The target is a KTSC domain-containing protein from an Acidobacteriota bacterium: MPRAKKRTNRQRVKSSVIATVGYDAGDRRLEVAFHNGRVYAYLDVPASVYEKLVTAESVGKVFNEEVRPHYKAELVEDAVRV

The starting binder is an antibody Fv: VH: DVQLQESGPSLVKPSQTLSLTCSVTGDSITSDPWSWIRKFPGNRLEYMGFVSTSGETYYNPSLKSRISITRDTSKNQYYLDLNSVTTEDTATYYCANTNRGYWGQGTLVTVSA VL: DIVLTQSPATLSVTPGNSVSLSCRASQSISRALHWYQQKSHESPRLLIKYASTRVSGIPSRFSGSGSGTDFTLSINSVETEDFGMYFCQQPGEGKDTFGGGTKLEIK

A model of the two together, with the target as the first chain:
């Protein structure tokens, strides 16, 4: 079984900056994997914002306008990478 | 062990294009994103851009109109082109993978008439 | 864009004494802050990742602390090989951001 609430399933998106996006509605947690190899979690994100992001023509634009300035971000740590 | 090595000219004239090569050994350049970073006289570091595992590029907006980063996966190399240089582009140029903490030795490029 | 401000610009210390170096972020970056050392004519060396996690092989006299906007690199009992430049780095969404550096020099 997958590890409960520890892993957010992410889908690929068309963006030069963002590689994949995932959402956990229970935790209101948006995960964004960037092409630079980093994953950030954005906290207390409404489901409506996630839906707007993944249905957008420009995912990067919506992210920069609707997500980055409004929600606290955490860098997802990866101890095996360093 | 992963090693990065910059190569290219040490002297470039104003208005010309600065072109550098990073040769990577010990890992495939398609397995991680790879960056160019420069250090100016006075020790200020500036992030220039990266090429991703899929070949997507990102450029610092301050350089966007002048910078190009490309790669050749068959040679396991990636490249920096910086157009229309001025003396203010004099710096030590590094190729790097800052997710892994890997840096090349750096190469000083002087822009002078 | 996030700005990282390091202080002091230069820190003179006698070997054996302890020092603290400051890095302040212009907005909260949680624990997304790494510390590098760069000695003359060398590549940057990663010391601390995620504000406080020492990289394997880094001496225990180096430690990091802080979260949000205020971060500190501490060096207990400075050794002669510790002199050089220290940079903080924010591993951002699209690029790295670097502080201006602190030069650690012999008093």
């Amino acid at each position: 079984m997958p590890r409960a609430k520890k892993r957010t399933n992410r889908q690929r998106v068309k963006s030069s900056v963002i590689a994949t996006v995932g959402y956990d509605a229970g935790d209101r947690r948006l995960e964004v994997a960037f092409h630079n190899g980093r994953v950030y979690a954005y906290l207390d994100v409404p489901a409506s914002v996630y839906e707007k992001l993944v249905t957008a023509e420009s995912v990067g634009k919506v992210f920069n306008e609707e997500v980055r300035p409004h929600y606290k971000a955490e860098l997802v740590e990866d101890a095996v990478r360093v | 062990d992963v090693q990065l090595q910059e190569s290219g000219p040490s002297l470039v004239k104003p208005s010309q294009t600065l072109s550098l090569t990073c040769s990577v050994t010990g890992d495939s350049i398609t397995s991680d994103p790879w960056s160019w970073i420069r250090k100016f006289p006075g020790n200020r570091l500036e992030y220039m851009g990266f090429v991703s595992t899929s070949g997507e590029t990102y450029y610092n907006p301050s350089l966007k109109s002048r910078i190009s980063i490309t790669r050749d996966t068959s040679k396991n190399q990636y490249y920096l082109d910086l157009n229309s240089v001025t003396t203010e582009d004099t710096a030590t140029y590094y190729c790097a993978n800052t997710n892994r903490g890997y840096w090349g030795q750096g190469t000083l490029v002087t822009v002078s008439a | 864009d996030i700005v990282l401000t390091q202080s002091p610009a230069t820190l003179s210390v006698t070997p054996g004494n302890s020092v603290s170096l400051s890095c302040r972020a212009s907005q909260s970056i949680s624990r997304a802050l790494h510390w590098y050392q760069q000695k003359s004519h060398e590549s940057p060396r990663l010391l601390i990742k995620y504000a406080s996690t020492r990289v394997s092989g880094i001496p225990s006299r180096f430690s990091g602390s802080g979260s949000g906007t205020d971060f500190t690199l501490s060096i207990n009992s400075v050794e002669t090989e510790d002199f050089g430049m220290y940079f903080c780095q924010q591993p951002g969404e699209g690029k790295d951001t670097f502080g201006g550096g602190t030069k650690l020099e012999i008093k």

The site centers on the target's His35–Asn36 loop and the strand residues Arg38, Tyr40 and Leu75. CDR-H1 and CDR-H2 rest against the loop, CDR-H3 and CDR-L3 meet at Arg38, and CDR-L1 and CDR-L2 cover Leu75 and Glu77. Binder residues carry H: or L: for the heavy or light chain, each numbered sequentially, and unprefixed residues belong to the target.

Every structure and effect here is computed, and none is measured. Each variant is built on and compared with the incumbent, the best design so far.

With H:P33A and L:T53E, the predicted interaction suffers badly. H:Pro33 in CDR-H1 packs against Asn36 and Gly37, whereas L:Thr53 in CDR-L2 has no stable contact. The variant yields no reliable pose, and the effects of removing a ring and adding a charge cannot be separated.

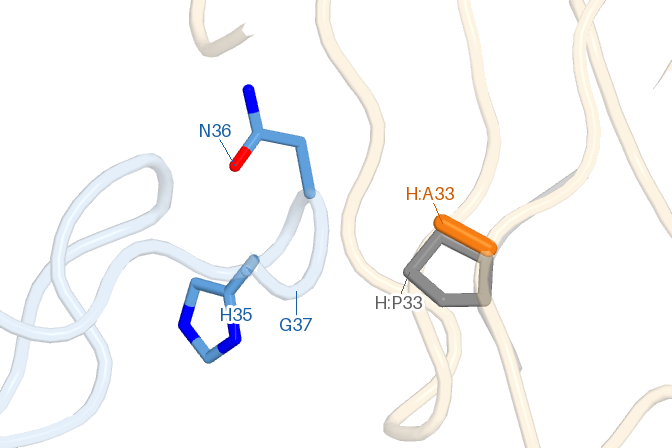
H:P33A overlaid on the incumbent's pose near His35, Asn36 and Gly37, with the old side chain gray, the new one orange and target residues blue. Each close-up shows one of several predicted models, with close polar atoms joined by dashes; the description keeps to bonds found in a majority of the models.

If H:T98V and H:R100K go ahead, the incumbent is expected to remain much the better binder. In CDR-H3, H:Thr98 hydrogen-bonds to Arg38, and H:Arg100 only grazes Arg81 and Val82. Valine has threonine's shape without its hydroxyl, a plausible reason the variant finds no dependable pose, though the lysine may contribute.

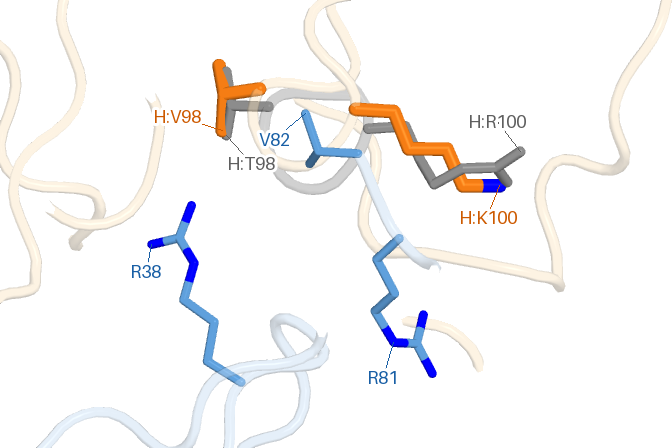
H:T98V and H:R100K overlaid on the incumbent's pose near Arg38, Arg81 and Val82.

With H:T57S and L:R31I, the binder appears in the model to bind far less tightly, and its placement is uncertain. H:Thr57 in CDR-H2 just brushes Ser16, while L:Arg31 in CDR-L1 forms a salt bridge with Glu77. Isoleucine cannot pair with that acid and is the likelier cause, but it is not tested alone.

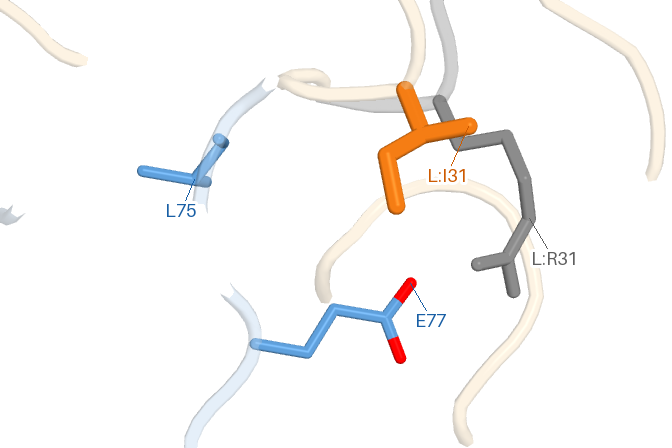
L:R31I overlaid on the incumbent's pose near Leu75 and Glu77.

The H:N99Q form is predicted to grip the target much less tightly. H:Asn99 in CDR-H3 hydrogen-bonds to both Arg38 and the Asn36 backbone. Glutamine keeps the amide yet gives no convincing pose, suggesting that one extra carbon puts the group out of register.

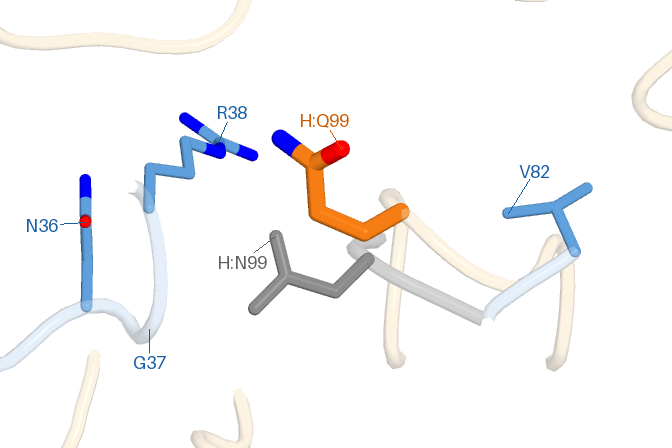
H:N99Q overlaid on the incumbent's pose near Asn36, Gly37 and Arg38.

With L:A32S, the modelled interaction suffers severely. L:Ala32 in CDR-L1 packs against Leu75, and serine leaves the complex without a trustworthy pose. There may be too little room for a hydroxyl, or no partner for it beside the hydrophobic leucine.

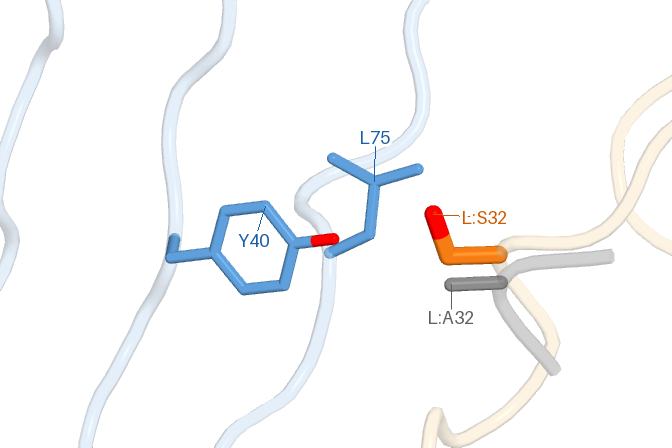
L:A32S overlaid on the incumbent's pose near Tyr40 and Leu75.

If L:A32G goes ahead, the incumbent is predicted to be outperformed. Glycine barely reaches Leu75, but L:Gly94 in CDR-L3 gains a backbone hydrogen bond to Asn36. Removing the methyl group may let the light chain settle more favorably. This variant becomes the incumbent.

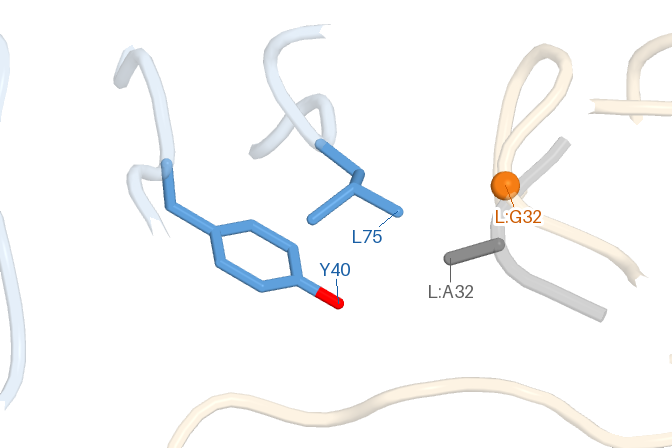
L:A32G near Tyr40 and Leu75.

With L:D96Q, computed binding appears far weaker. L:Asp96 in CDR-L3 makes a salt bridge with Arg38, and the neutral, longer glutamine produces no reliable pose. The arginine probably needs a countercharge here.

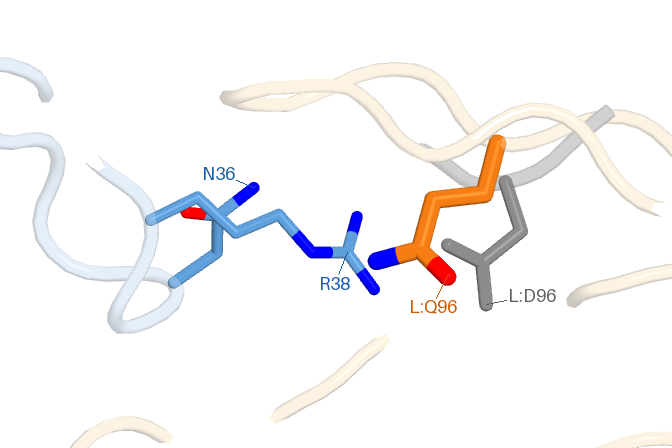
L:D96Q overlaid on the incumbent's pose near Asn36 and Arg38.

The form carrying H:N99H and L:D96T has a much looser predicted grip and no settled placement. A bulkier ring replaces the amide that links Asn36 and Arg38, and threonine removes the charge facing Arg38. Either could be enough, since both positions have already proved sensitive.

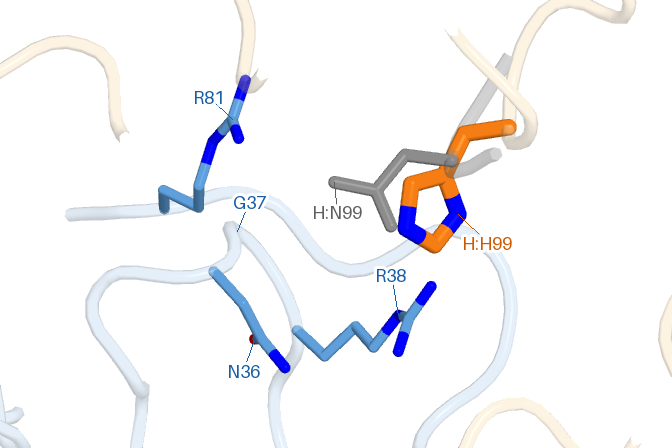
H:N99H overlaid on the incumbent's pose near Asn36, Gly37 and Arg38.

With H:D32E and L:Y50R, the predicted interaction suffers. H:Asp32 in CDR-H1 pairs with Arg81, but glutamate holds no steady contact. In CDR-L2, L:Tyr50 packs on Leu75 and Glu77 and hydrogen-bonds to the Asp78 backbone. Arginine keeps the packing and trades that bond for a salt bridge with Glu77. Meanwhile L:Arg31 loses its own bridge to Glu77, and L:Pro91 leaves Leu75, so the two arginines may be competing for one acid.

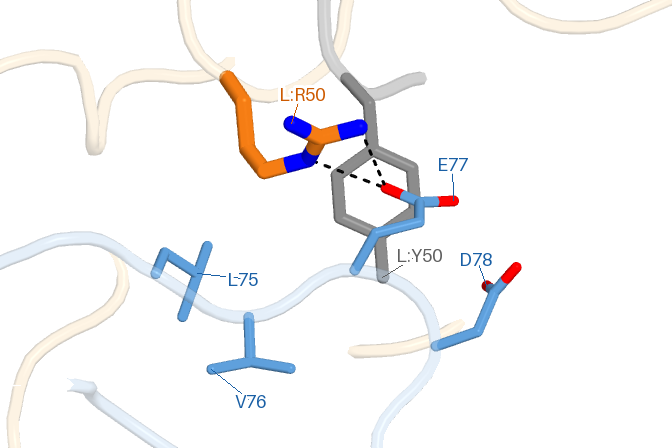
L:Y50R near Leu75, Val76, Glu77 and Asp78.

If L:G92S goes ahead, the incumbent should, by prediction, stay far ahead. L:Gly92 in CDR-L3 hydrogen-bonds through its backbone to Asn36 and Arg38, and serine gives no credible pose. A side chain may crowd this close approach or disfavor a backbone shape that glycine allows.

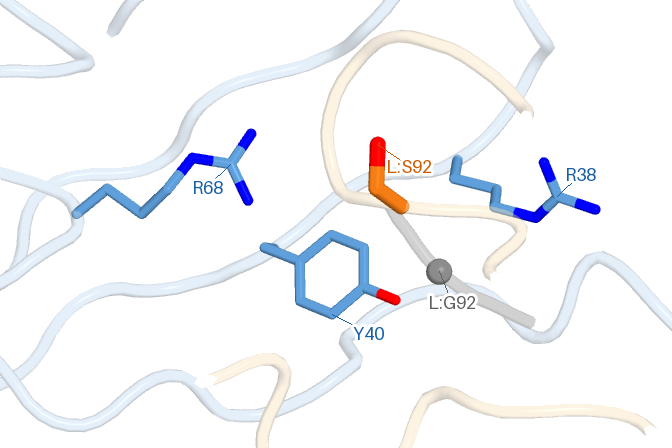
L:G92S near Arg38, Tyr40 and Arg68.

With L:K95W, the binder appears to bind less tightly in the model. Lysine and tryptophan alike only skim Arg38 from this CDR-L3 position. H:Tyr58 gains packing on Val17, but L:Gly94 loses its bond to Asn36. The large ring may disturb the loop without adding useful contact itself.

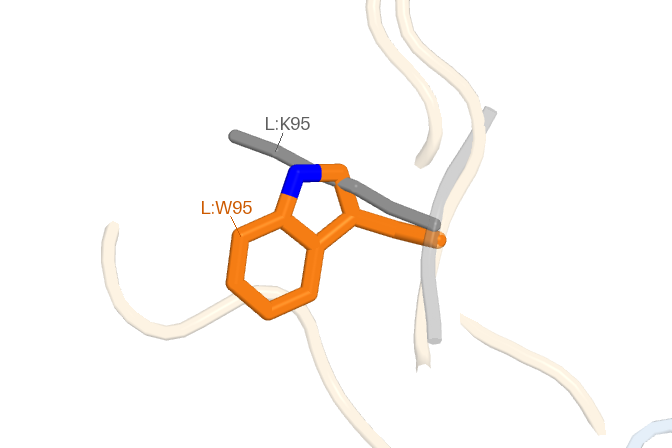
L:K95W, with no target residue near enough to be drawn.

The form with H:N99E and L:S30R is expected to grip far less tightly and has no dependable pose. L:Ser30 in CDR-L1 packs against Glu74, so both new charges look complementary, to Arg38 and Glu74 respectively. However, glutamate is longer than H:Asn99 and lacks its hydrogen-bond donor. That fits the other replacements at this position, although the arginine could share the blame.

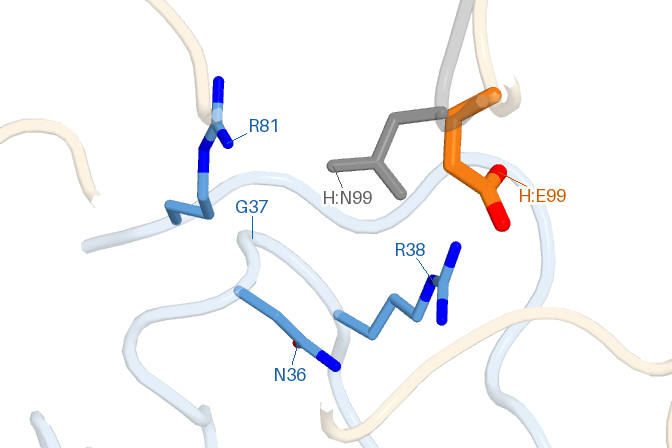
H:N99E overlaid on the incumbent's pose near Asn36, Gly37 and Arg38.

With L:G32F, the computed interaction suffers greatly. Where glycine grazes Leu75, phenylalanine packs on Tyr40 and Ala73, and the pose shifts. H:Glu56 gains a hydrogen bond to His35, and H:Tyr58 packs on Val17. But L:Arg31 and L:Tyr50 both lose Glu77, and the bond to Asp78 goes too. Together with the serine and glycine results, this suggests a tight spot where bulk displaces the light chain.

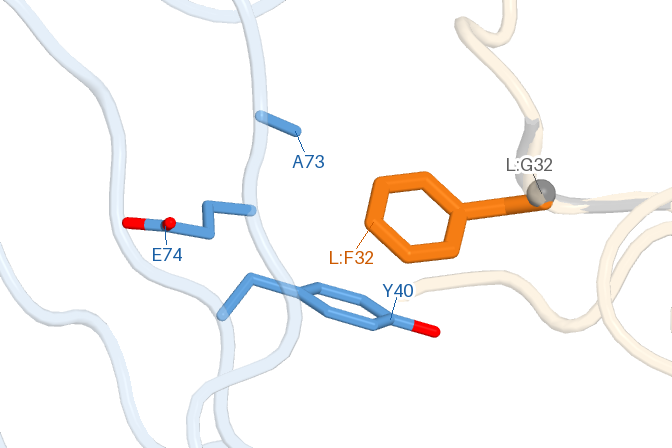
L:G32F near Tyr40, Ala73 and Glu74, with the incumbent overlaid on the new pose.

If H:P33A and L:G94L go ahead, the incumbent is expected to be outperformed. H:Ala33 keeps proline's contact with Asn36 but not with Gly37. L:Leu94 packs against Val17 and Phe34, while the backbone bonds to Asn36 from L:92 and L:94 disappear. Covering that hydrophobic patch plausibly outweighs the lost bonds, though neither substitution is isolated. H:P33A is evidently tolerable in this setting, which casts some suspicion on its earlier partner, L:T53E. Both substitutions pass into the new incumbent.

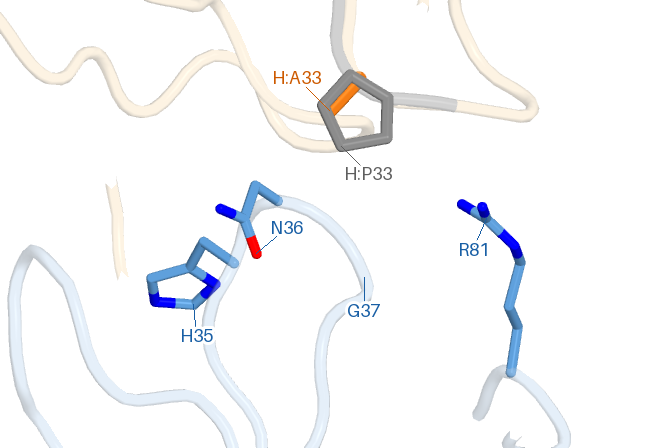
H:P33A near His35, Asn36, Gly37 and Arg81.

With L:D96E, modelled binding appears weaker. Glutamate preserves the salt bridge with Arg38, while H:Asp32 loses its bridge to Arg81. The penalty is milder than glutamine's was on an earlier incumbent, consistent with charge mattering most and length also counting. The contacts do not fully explain the drop.

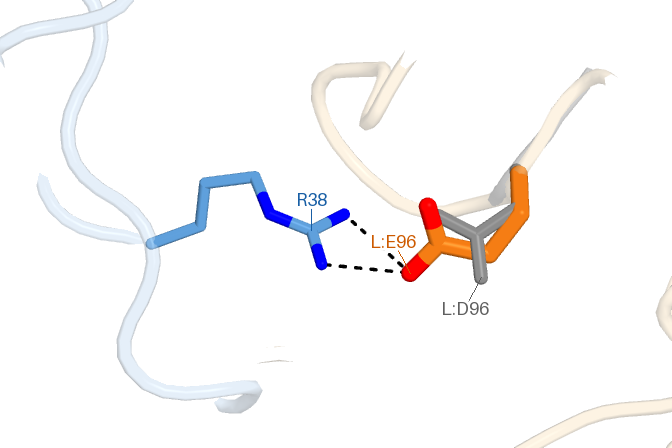
L:D96E near Arg38.

The H:D32E form is predicted to grip about as tightly as the incumbent, and is not kept. The salt bridge to Arg81 vanishes with nothing in its place, so it seems dispensable. By inference, L:Y50R is the likelier liability in the earlier pair, and the loss of this bridge is unlikely to account for the L:D96E result.

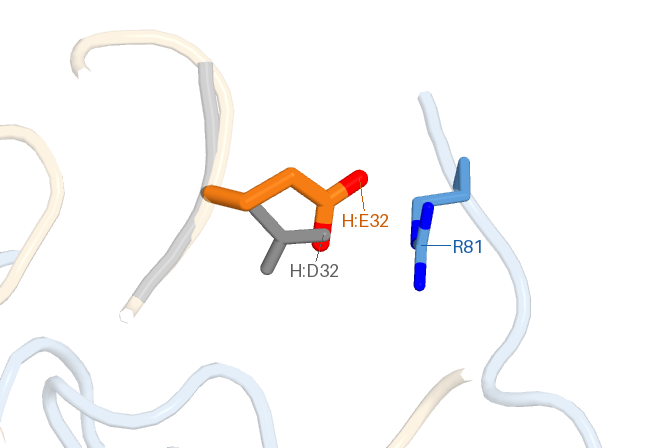
H:D32E near Arg81.

With H:T57N, the predicted interaction is essentially unaffected. Asparagine, like threonine, makes only glancing contact with Ser16, and L:Tyr50 picks up packing on Asp78 without evident benefit. The position appears peripheral, and the incumbent stays.

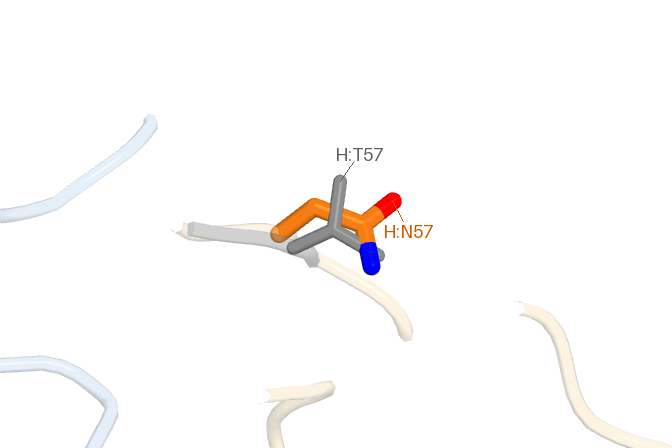
H:T57N, with no target residue near enough to be drawn.

The best design overall carries L:A32G, H:P33A and L:G94L. Its interface is modelled with confidence, and it is predicted to bind far better than the start: VH: DVQLQESGPSLVKPSQTLSLTCSVTGDSITSDAWSWIRKFPGNRLEYMGFVSTSGETYYNPSLKSRISITRDTSKNQYYLDLNSVTTEDTATYYCANTNRGYWGQGTLVTVSA VL: DIVLTQSPATLSVTPGNSVSLSCRASQSISRGLHWYQQKSHESPRLLIKYASTRVSGIPSRFSGSGSGTDFTLSINSVETEDFGMYFCQQPGELKDTFGGGTKLEIK

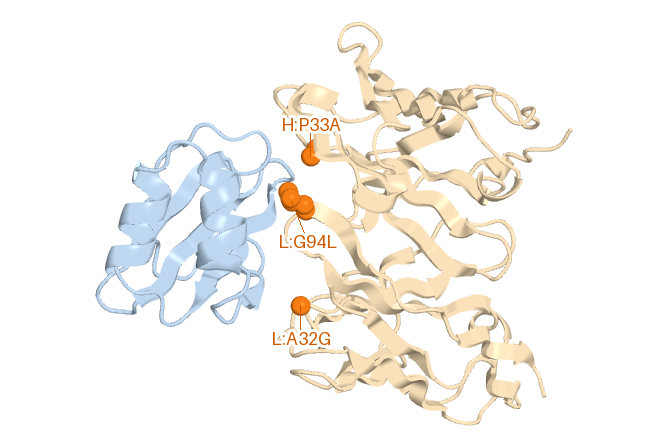
The final complex, with the target pale blue, the binder pale orange and side chains that differ from the start as orange spheres.

The predictions favor a precisely fitted polar core around the target's Asn36 and Arg38. This means a short acid at L:96, asparagine at H:99, glycine at L:92 and probably the hydroxyl of H:Thr98. Beside them, L:Gln90 and L:Pro91 hydrogen-bond to Tyr40, and L:Glu93 engages Tyr42 and Arg68, although these three binder positions are untested.

Around that core, the models favor a hydrophobic side chain at L:94 against Val17 and Phe34, and no side chain at L:32 beside Leu75. Glu77 seems best served by arginine at L:31 with tyrosine at L:50, on evidence from paired substitutions. H:32 and H:57 tolerate the conservative changes tried singly. The changes to avoid are lengthening or neutralizing the partners of Arg38, adding bulk at L:32, L:92 or L:95, and probably crowding Glu77 with a second arginine.